# Side chains at the interface of a minibinder and a PepSY-like protein

The target is a putative beta-lactamase-inhibitor-like PepSY-like domain-containing protein from Bacteroidota.

Target sequence: MKNLILVAAMAISAVGFAQTKDKKEVPKVVKEAFQKEYPNTKVKWDVEKDGFEAEFKMNGKEASADYDKAGHKLATEIEISKTEFPAKALAYIATTYPNKKIKETAKITDNKNVITYEAEVKIDGKDSDLIFDASGNFLKRK

Starting minibinder, 89 residues: ELYLDPYSQPRLIRRLLAVIEYLYENGGDPEHIEQLLDTVQAVQDGESVDDIADAFQEVSSKLEKSGDEELLELLKNVRRFLRRVYRKQ

In silico complex, binder last:
């Protein structure tokens, strides 16, 4: 950075931009759907093109849930520990990418209750997402 | 190529700025701050998600060496946002 005034100007502009974008309201039906499933849970809402994202915590871990405008939950992502990650998936990573650090593990549940697991692993200097089915079978690398 | 929609751009920028503000307030390396501002500019310029993620990863890997837990949490917020963008596409 060339000077502190430039950094301050960038921060002020970004805050103003974010406030302008927050005028779209989350529908009551969406807020009620969240509160019914996650009672007494502090939530931060983000507006998306085709829906709304609830950001919250479960058991001290980051979680999110996506909703459509009618209040249907489309998906949930929950950060989990390695002990909660499928052992078969961990074995696949250890065999296929030996000595690679697993940076994060998560469980995703879609609106049909299909579960997938994702692990973020640094491979060849780049963070990659390894995706597994509910049984821990490898599906794809992104 | 994957691109951020107009609703996702300010959300990512806000998370990047949280890192920048933390570094600025805590005596962070000006070169790291500049790299993060370049990443913000890449978002504003409509660059691809892959290019934005690569720019962020380069500076994030340097910042992670500090072991500063609050900084690590702020970096994690950016990384988790990007992962959700990839998943939803």
């Amino acid at each position: 950075m060339k000077n502190l005034i430039l950094v301050a100007a960038m921060a002020i502009s970004a805050v103003g931009f974010a406030q302008t974008k927050d005028k779209k309201e989350v529908p009551k039906v969406v807020k009620e759907a969240f509160q019914k499933e996650y009672p007494n849970t502090k939530v931060k809402w983000d507006v998306e093109k085709d829906g709304f994202e609830a950001e919250f915590k479960m058991n001290g871990k980051e979680a999110s849930a996506d909703y459509d405008k009618a209040g249907h939950k489309l998906a949930t992502e929950i950060e989990i520990s390695k002990t909660e990650f499928p052992a078969k998936a961990l074995a696949y990573i250890a065999t296929t990418y030996p000595n690679k650090k697993i940076k994060e593990t998560a469980k995703i549940t879609d609106n049909k209750n299909v579960i997938t697991y994702e692990a973020e692993v640094k491979i060849d200097g780049k963070d990659s997402d390894l995706i597994f089915d509910a049984s821990g079978n490898f599906l794809k690398r992104k | 190529e994957l691109y951020l929609d107009p609703y996702s751009q300010p959300r990512l920028i806000r998370r990047l700025l949280a890192v920048i503000e933390y570094l600025y307030e805590n005596g962070g390396d000006p070169e790291h701050i500049e790299q993060l501002l370049d990443t913000v500019q890449a978002v504003q310029d409509g660059e691809s998600v892959d290019d934005i993620a690569d720019a962020f990863q380069e500076v994030s890997s340097k910042l992670e060496k500090s072991g500063d837990e609050e900084l690590l949490e702020l970096l994690k917020n950016v990384r988790r946002f990007l992962r959700r963008v990839y998943r939803k596409q």

All structures and binding effects described here are computed predictions, not measurements.

## 1. Asp54Gln

The starting design is the first template, the best design so far against which a trial is judged. Its Asp54, in helix 3, forms a salt bridge with target Lys126. With Asp54Gln, predicted binding is about the same, and the template stays. The neutral glutamine finds no lasting partner, and binder Arg79 stops packing against target Glu120. The lost salt bridge apparently contributes little.

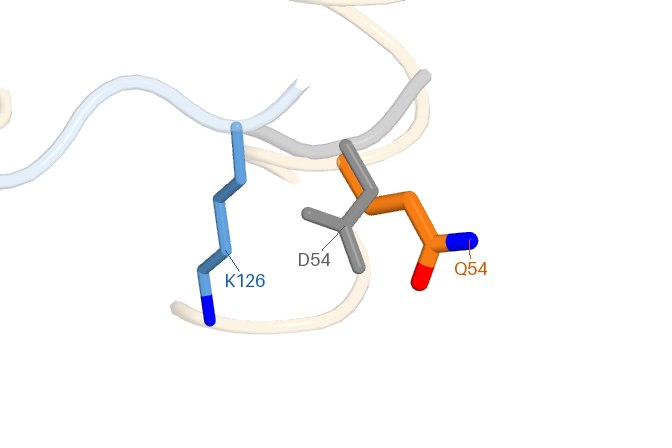
Asp54Gln beside target Lys126, with the old side chain in gray, the new one in orange and the target in blue. Only one of the repeated predictions is pictured each time, with dashes for its possible hydrogen bonds; the description keeps to bonds found in a majority of the models.

## 2. Pro6Leu and Gln57Tyr

Binder Pro6, in a loop, grazes target Lys21, while Gln57 in helix 3 rests against target Asp127. Together, Pro6Leu and Gln57Tyr have no clear predicted effect, and neither is kept. The leucine makes no stable contact, and the tyrosine lies against Asp127 as the glutamine did, so the extra bulk seems to add nothing useful.

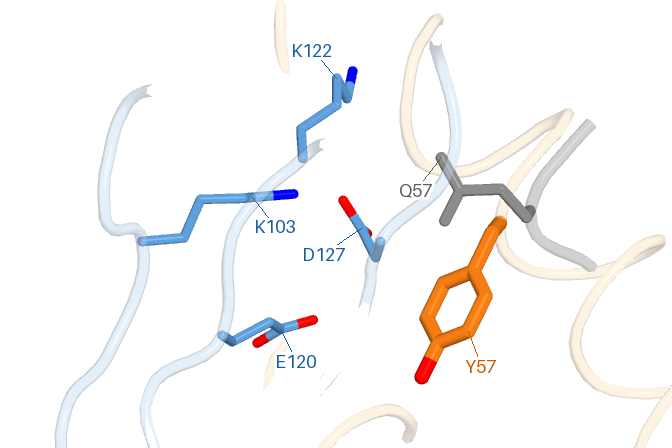
Gln57Tyr with target Lys103, Glu120, Lys122 and Asp127.

## 3. Lys88Asn

At the end of helix 4, binder Lys88 forms salt bridges with target Glu48 and Asp66. Lys88Asn leaves the design about as likely to bind, by the model, and the template is unchanged. The asparagine has no persistent contact, and binder Tyr24 loses touch with target Leu4. Salt bridges near a chain end are often exposed to water, which may explain why these are dispensable.

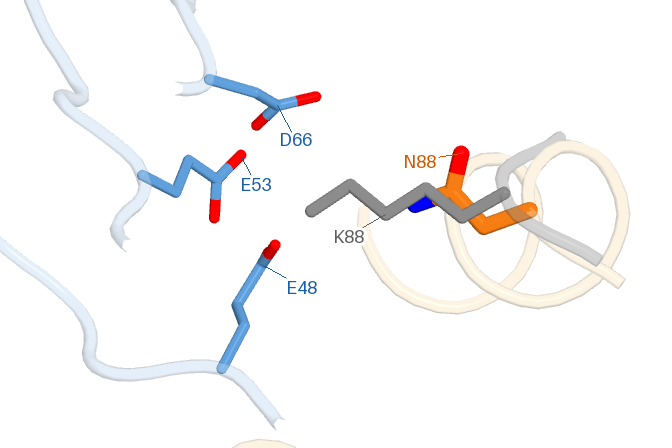
Lys88Asn with target Glu48, Glu53 and Asp66.

## 4. Leu37Tyr and Lys88Tyr

Leu37Tyr replaces a helix 2 leucine lying against target Val7 and Met10, and Lys88Tyr replaces the lysine paired with target Glu48 and Asp66. The combination is predicted to impair binding and is dropped. The model cannot place this binder reliably, so there are no new contacts to interpret. Because the charge of binder Lys88 is dispensable in trial 3, a poorly fitting ring is a plausible cause, though it could be at either position.

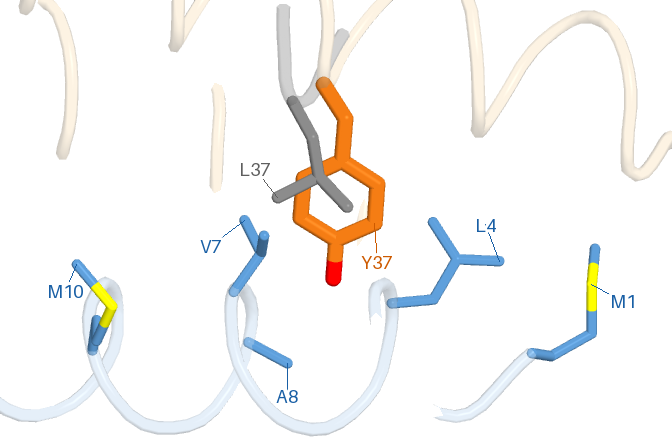
Leu37Tyr with target Leu4, Val7, Ala8 and Met10.

## 5. Arg87Lys

Binder Arg87, in helix 4, forms a salt bridge with target Glu77 and leans on target Ile108. The predicted effect of Arg87Lys is negative, so the template keeps its arginine. The variant's position on the target becomes uncertain. Since lysine preserves the charge, this site probably needs arginine's longer reach or its flat guanidinium group, which can donate hydrogen bonds in several directions.

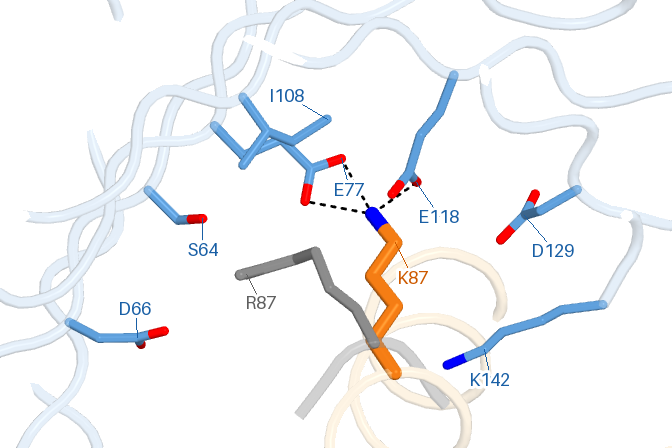
Arg87Lys among target residues including Glu77, Ile108 and Glu118.

## 6. Arg83Val

A turn earlier in helix 4, binder Arg83 bridges to target Glu77, Glu104 and Glu120 and packs against target Asp129. Arg83Val makes the design far less likely to bind, by the model, and is discarded. No dependable bound arrangement emerges. A short, nonpolar valine presumably leaves this cluster of carboxylates without a countercharge, and its branched shape is also less suited to a helix.

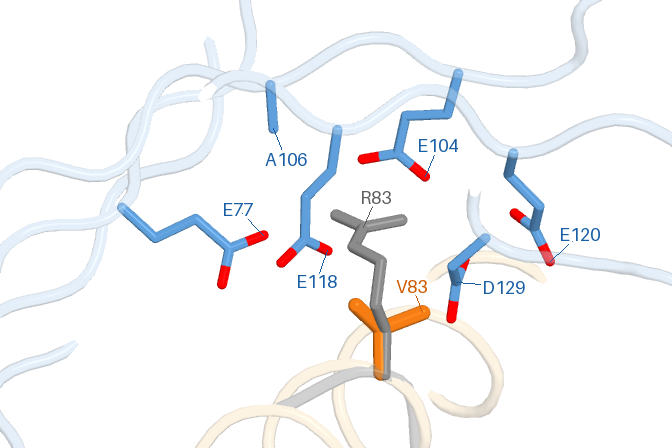
Arg83Val, laid onto the template's pose, with target residues including Glu77, Glu104, Glu120 and Asp129.

## 7. Ile33Arg and Arg80Lys

Ile33Arg alters a helix 2 residue that only brushes target Val7. Arg80Lys alters a helix 4 residue that lies against target Glu62 and forms salt bridges with target Glu79 and Glu104. The modelled interface deteriorates sharply, and the template stays. The complex is too uncertain for its contacts to be read. Either a new charge near a hydrophobic patch or the loss of arginine's geometry could be responsible, and this trial cannot separate them.

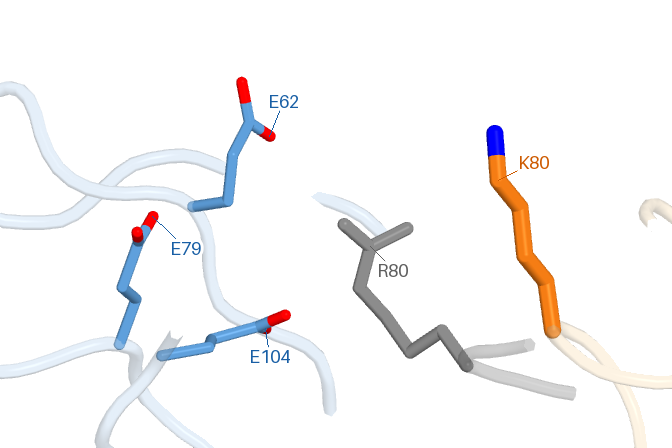
Arg80Lys with target Glu62, Glu79 and Glu104.

## 8. Pro10Tyr and Arg83Asn

Binder Pro10, in helix 1, sits against target Phe17 and Lys21, and binder Arg83 engages target Glu77, Glu104 and Glu120. Pro10Tyr with Arg83Asn has a strongly negative predicted effect and is not carried forward. The model finds no convincing way to seat the binder. The tyrosine may contribute, but the result agrees with trial 6: asparagine, although polar, lacks arginine's charge and length just as valine does.

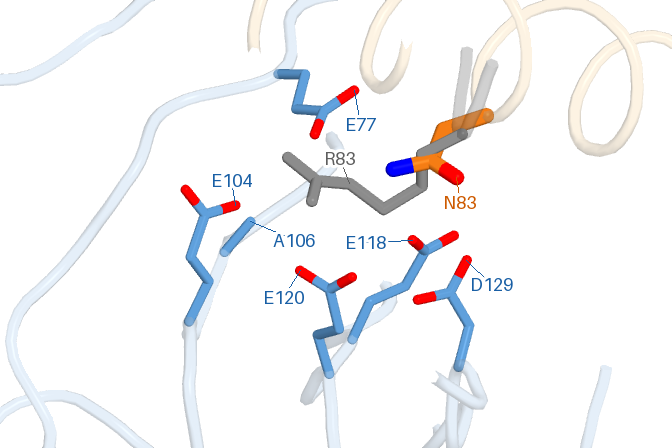
Arg83Asn with target residues including Glu77, Glu104, Glu120 and Asp129.

## 9. Gln44Met

Binder Gln44, in helix 2, has no regular partner on the target. Gln44Met is predicted to improve binding, and this variant becomes the template. The methionine packs against target Met10 and Ala11, and a flexible, nonpolar side chain probably suits this hydrophobic N-terminal stretch better than an amide does.

Contacts along binder helix 1 shift as well. Its Ile13 gains target Ala11 and Val15, and its Arg14 also meets Val15, while binder Pro10, Leu17 and Tyr24 lose target Lys21, Ala14 and Leu4, respectively. The benefit may therefore partly reflect a repositioning of the whole stretch.

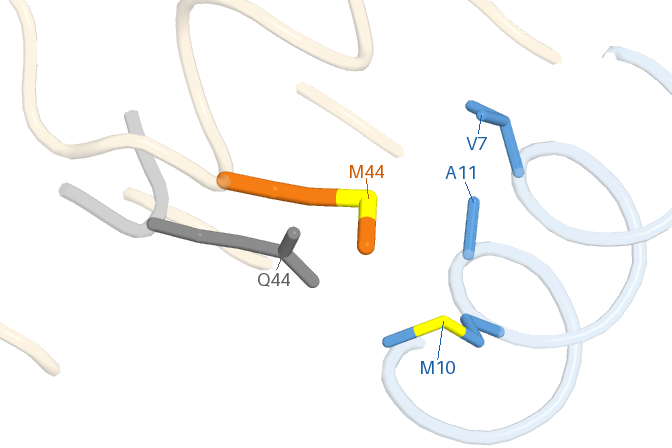
Gln44Met with target Val7, Met10 and Ala11.

## 10. Glu34Tyr

In the new template, Glu34 of helix 2 lies against target Leu4. Glu34Tyr makes little difference to predicted binding and is not kept. The tyrosine touches the same leucine, suggesting that an aromatic ring has little more to gain at this spot.

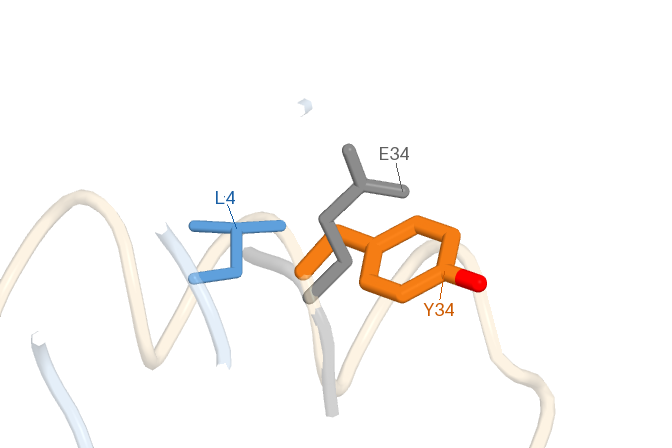
Glu34Tyr beside target Leu4.

## 11. Gln41Arg and Arg84Tyr

Binder Gln41, in helix 2, contacts target Val7. Binder Arg84, in helix 4, rests on target Glu53 and forms salt bridges with it and target Glu55. With Gln41Arg and Arg84Tyr, the modelled interface deteriorates, so the template stands.

The new arginine packs against target Met10. The tyrosine hydrogen-bonds to target Glu48 and Asp66 and lies against them and Glu53. Binder helix 1 shifts its contacts again, with Ile13 trading target Ala11 and Val15 for Ala14 and Phe17. Neutral contacts may not repay the loss of salt bridges on such an acidic surface, although neither substitution is tested alone.

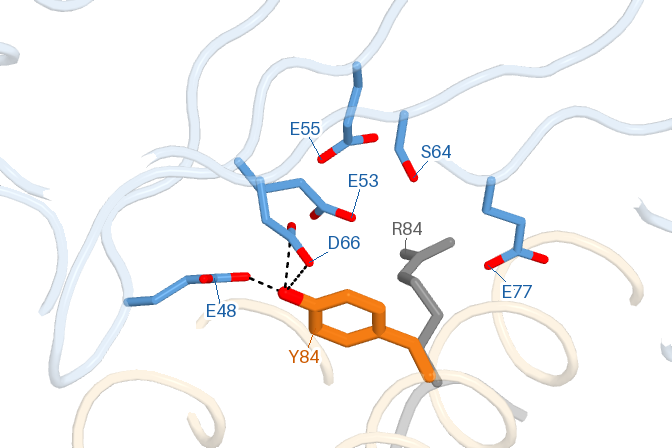
Arg84Tyr with target residues including Glu48, Glu53, Glu55 and Asp66.

## 12. Glu47Val

Binder Glu47 sits in a loop and makes no sustained contact with the target. The predicted effect of Glu47Val is neutral, and the template keeps the glutamate. Valine does not engage the target either, which probably explains why so large a change in chemistry matters so little.

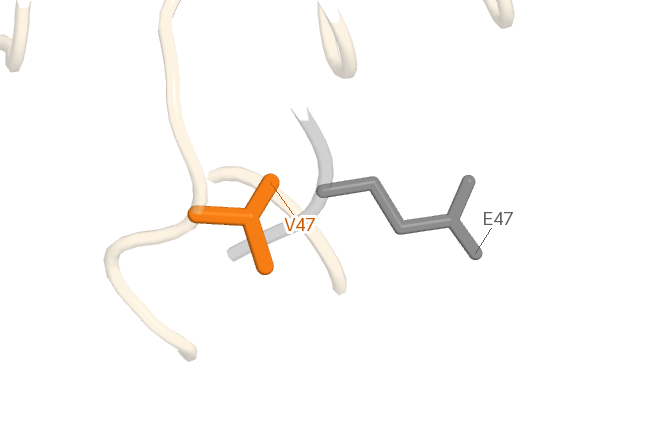
Glu47Val, with no target residue near enough to be drawn.

## 13. Glu34Gln and Lys76Gln

Glu34Gln changes the helix 2 residue touching target Leu4. Lys76Gln changes a helix 4 residue that forms a salt bridge with target Glu79 and rests against target Glu104. The design is more likely to bind, by the model, and both substitutions join Met44 in the template.

Binder Gln34 only skims target Val7, whereas binder Gln76 hydrogen-bonds to target Glu104 and Glu120. Nearby, binder Gln57 gains a hydrogen bond to the backbone of target Asp127, and binder Arg79 a salt bridge with target Asp129. Packing along the target's N-terminal stretch also shifts. The new polar network points to position 76, but this pair alone cannot assign the credit.

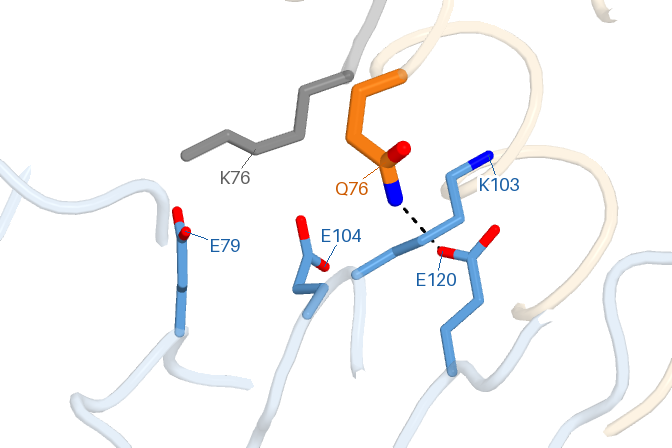
Lys76Gln with target Glu79, Lys103, Glu104 and Glu120.

## 14. Tyr86Phe

In this template, Tyr86 of helix 4 makes only glancing contact with target Lys142. Tyr86Phe leaves predicted binding essentially unchanged and is not adopted. The new residue has a backbone hydrogen bond with Lys142, and the tyrosine's hydroxyl group appears unnecessary.

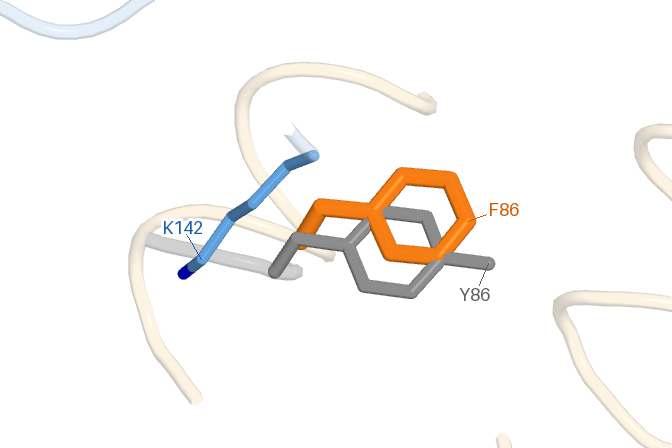
Tyr86Phe beside target Lys142.

## 15. Ser61Asn

Binder Ser61, in helix 3, has no consistent contact with the target. Ser61Asn is predicted to improve binding greatly and enters the template. The asparagine hydrogen-bonds to target Lys122, on a strand, and to the backbone of target Gly125 in the adjoining loop. Its longer side chain, able both to donate and to accept hydrogen bonds, probably spans a gap that serine cannot. Elsewhere, binder Asp5 comes to rest on target Lys49, while binder Leu37 leaves target Val7 and binder Arg79 loses its salt bridge with target Asp127.

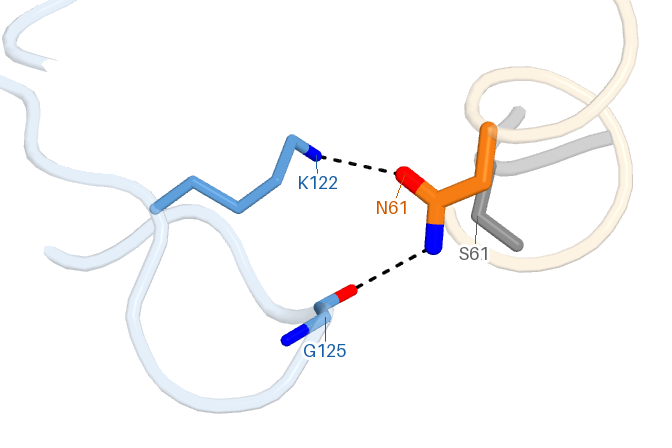
Ser61Asn with target Lys122 and Gly125.

## 16. Pro10Ala

Binder Pro10, in helix 1, now lies against target Ala18. With Pro10Ala, the modelled interface is about as good as before, and the template is retained. Alanine keeps that contact and adds target Lys21, while binder Arg84 exchanges a salt bridge with target Glu77 for packing against target Glu53. A small side chain seems sufficient here, with no special need for proline's ring.

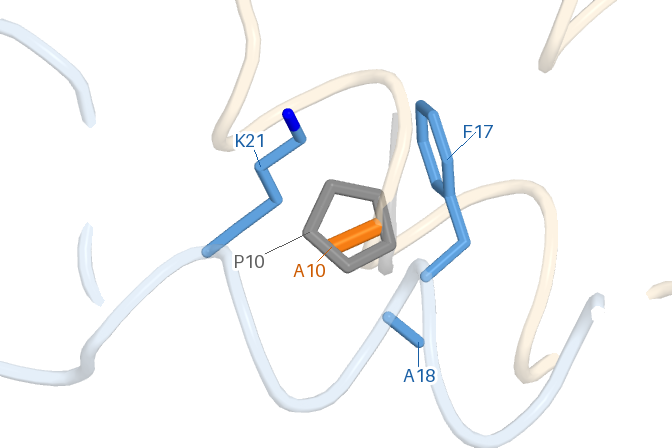
Pro10Ala with target Phe17, Ala18 and Lys21.

## 17. Arg80Lys

Arg80Lys is now made on its own. In the template, this helix 4 arginine packs against target Glu62 and Glu104 and forms a salt bridge with the latter. The predicted effect is strongly negative, and the arginine stays. Lysine hardly reaches either glutamate, the salt bridge disappears, and binder Gln76 no longer packs against Glu104. As at position 87, reach and shape appear to matter beyond charge. This substitution could account for the outcome of trial 7, though Ile33Arg may also play a part there.

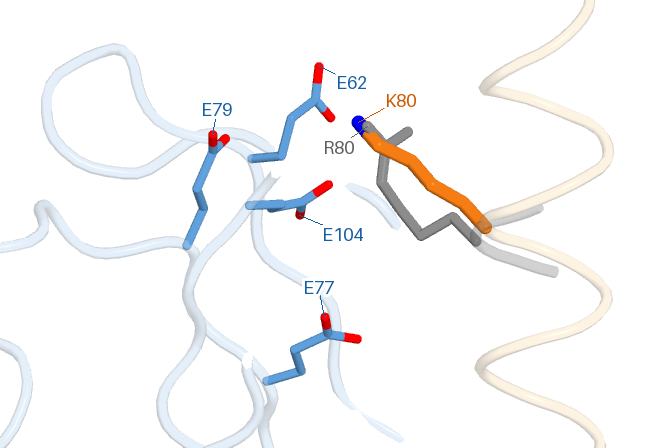
Arg80Lys with target Glu62, Glu77, Glu79 and Glu104.

## 18. Gln76Lys

Binder Gln76, in helix 4, hydrogen-bonds to target Glu104 and Glu120, and Gln76Lys restores the starting residue. The reversal is predicted to impair binding, so glutamine remains. Lysine recovers the salt bridge with target Glu79 but gives up those hydrogen bonds. Binder Arg79 regains its salt bridge with target Asp127, yet loses its links to that residue's backbone and to target Asp129, and comes near the like charge of target Lys103. This single substitution supports a role for Gln76 in trial 13, perhaps through both its own bonds and the positioning of its neighbor.

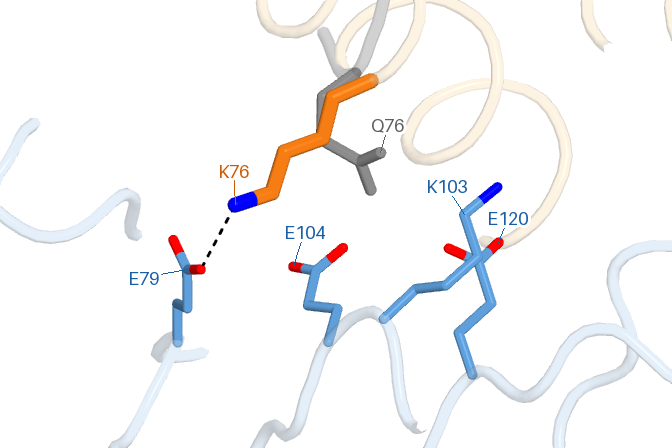
Gln76Lys with target Glu79, Lys103, Glu104 and Glu120.

## What this target wants from a binder

The best design carries Glu34Gln, Gln44Met, Ser61Asn and Lys76Gln. By the model, it is far more likely to bind than the start, and its interface is predicted with confidence.

Final sequence: ELYLDPYSQPRLIRRLLAVIEYLYENGGDPEHIQQLLDTVQAVMDGESVDDIADAFQEVSNKLEKSGDEELLELLQNVRRFLRRVYRKQ

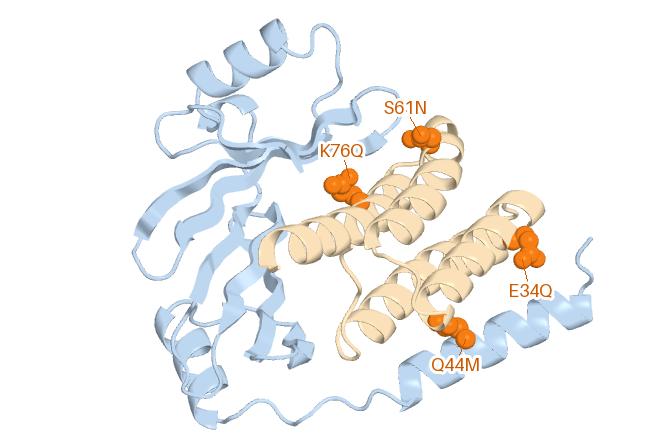
The whole final complex, with the target in pale blue, the binder in pale orange and the side chains that differ from the start as orange spheres.

Above all, the predictions favor arginines along binder helix 4, facing the target's acidic strands. Binder Arg80 pairs with target Glu104, Arg83 with target Glu77, Glu104 and Glu120, and Arg87 with target Glu77 and Glu118, and single substitutions support each of them. Binder Arg79 and Arg84 extend this network, as do Arg11 and Arg15 of helix 1 around target Asp46, but their individual contributions are untested.

Around this charged core, the model favors well-placed amides: asparagine at binder position 61 for target Lys122 and Gly125, and glutamine at 76 for target Glu104 and Glu120. It also prefers methionine to glutamine at binder position 44. Contacts with the target's hydrophobic N-terminal stretch vary between designs, however, and Met44 is not among the steady contacts of the final complex.

Binder positions 47, 54 and 86 tolerate the substitutions tried, as position 10 does alanine, 34 tyrosine and 88 asparagine. The predictions argue against replacing Arg83 with a short neutral residue, and against treating lysine as equivalent to arginine at 80 or 87. With less certainty, because each comes paired with another substitution, they also disfavor tyrosine at 37 or 84. Even on this acidic surface, positive charge is expected to help only when the side chain has the reach and shape to fit its partners.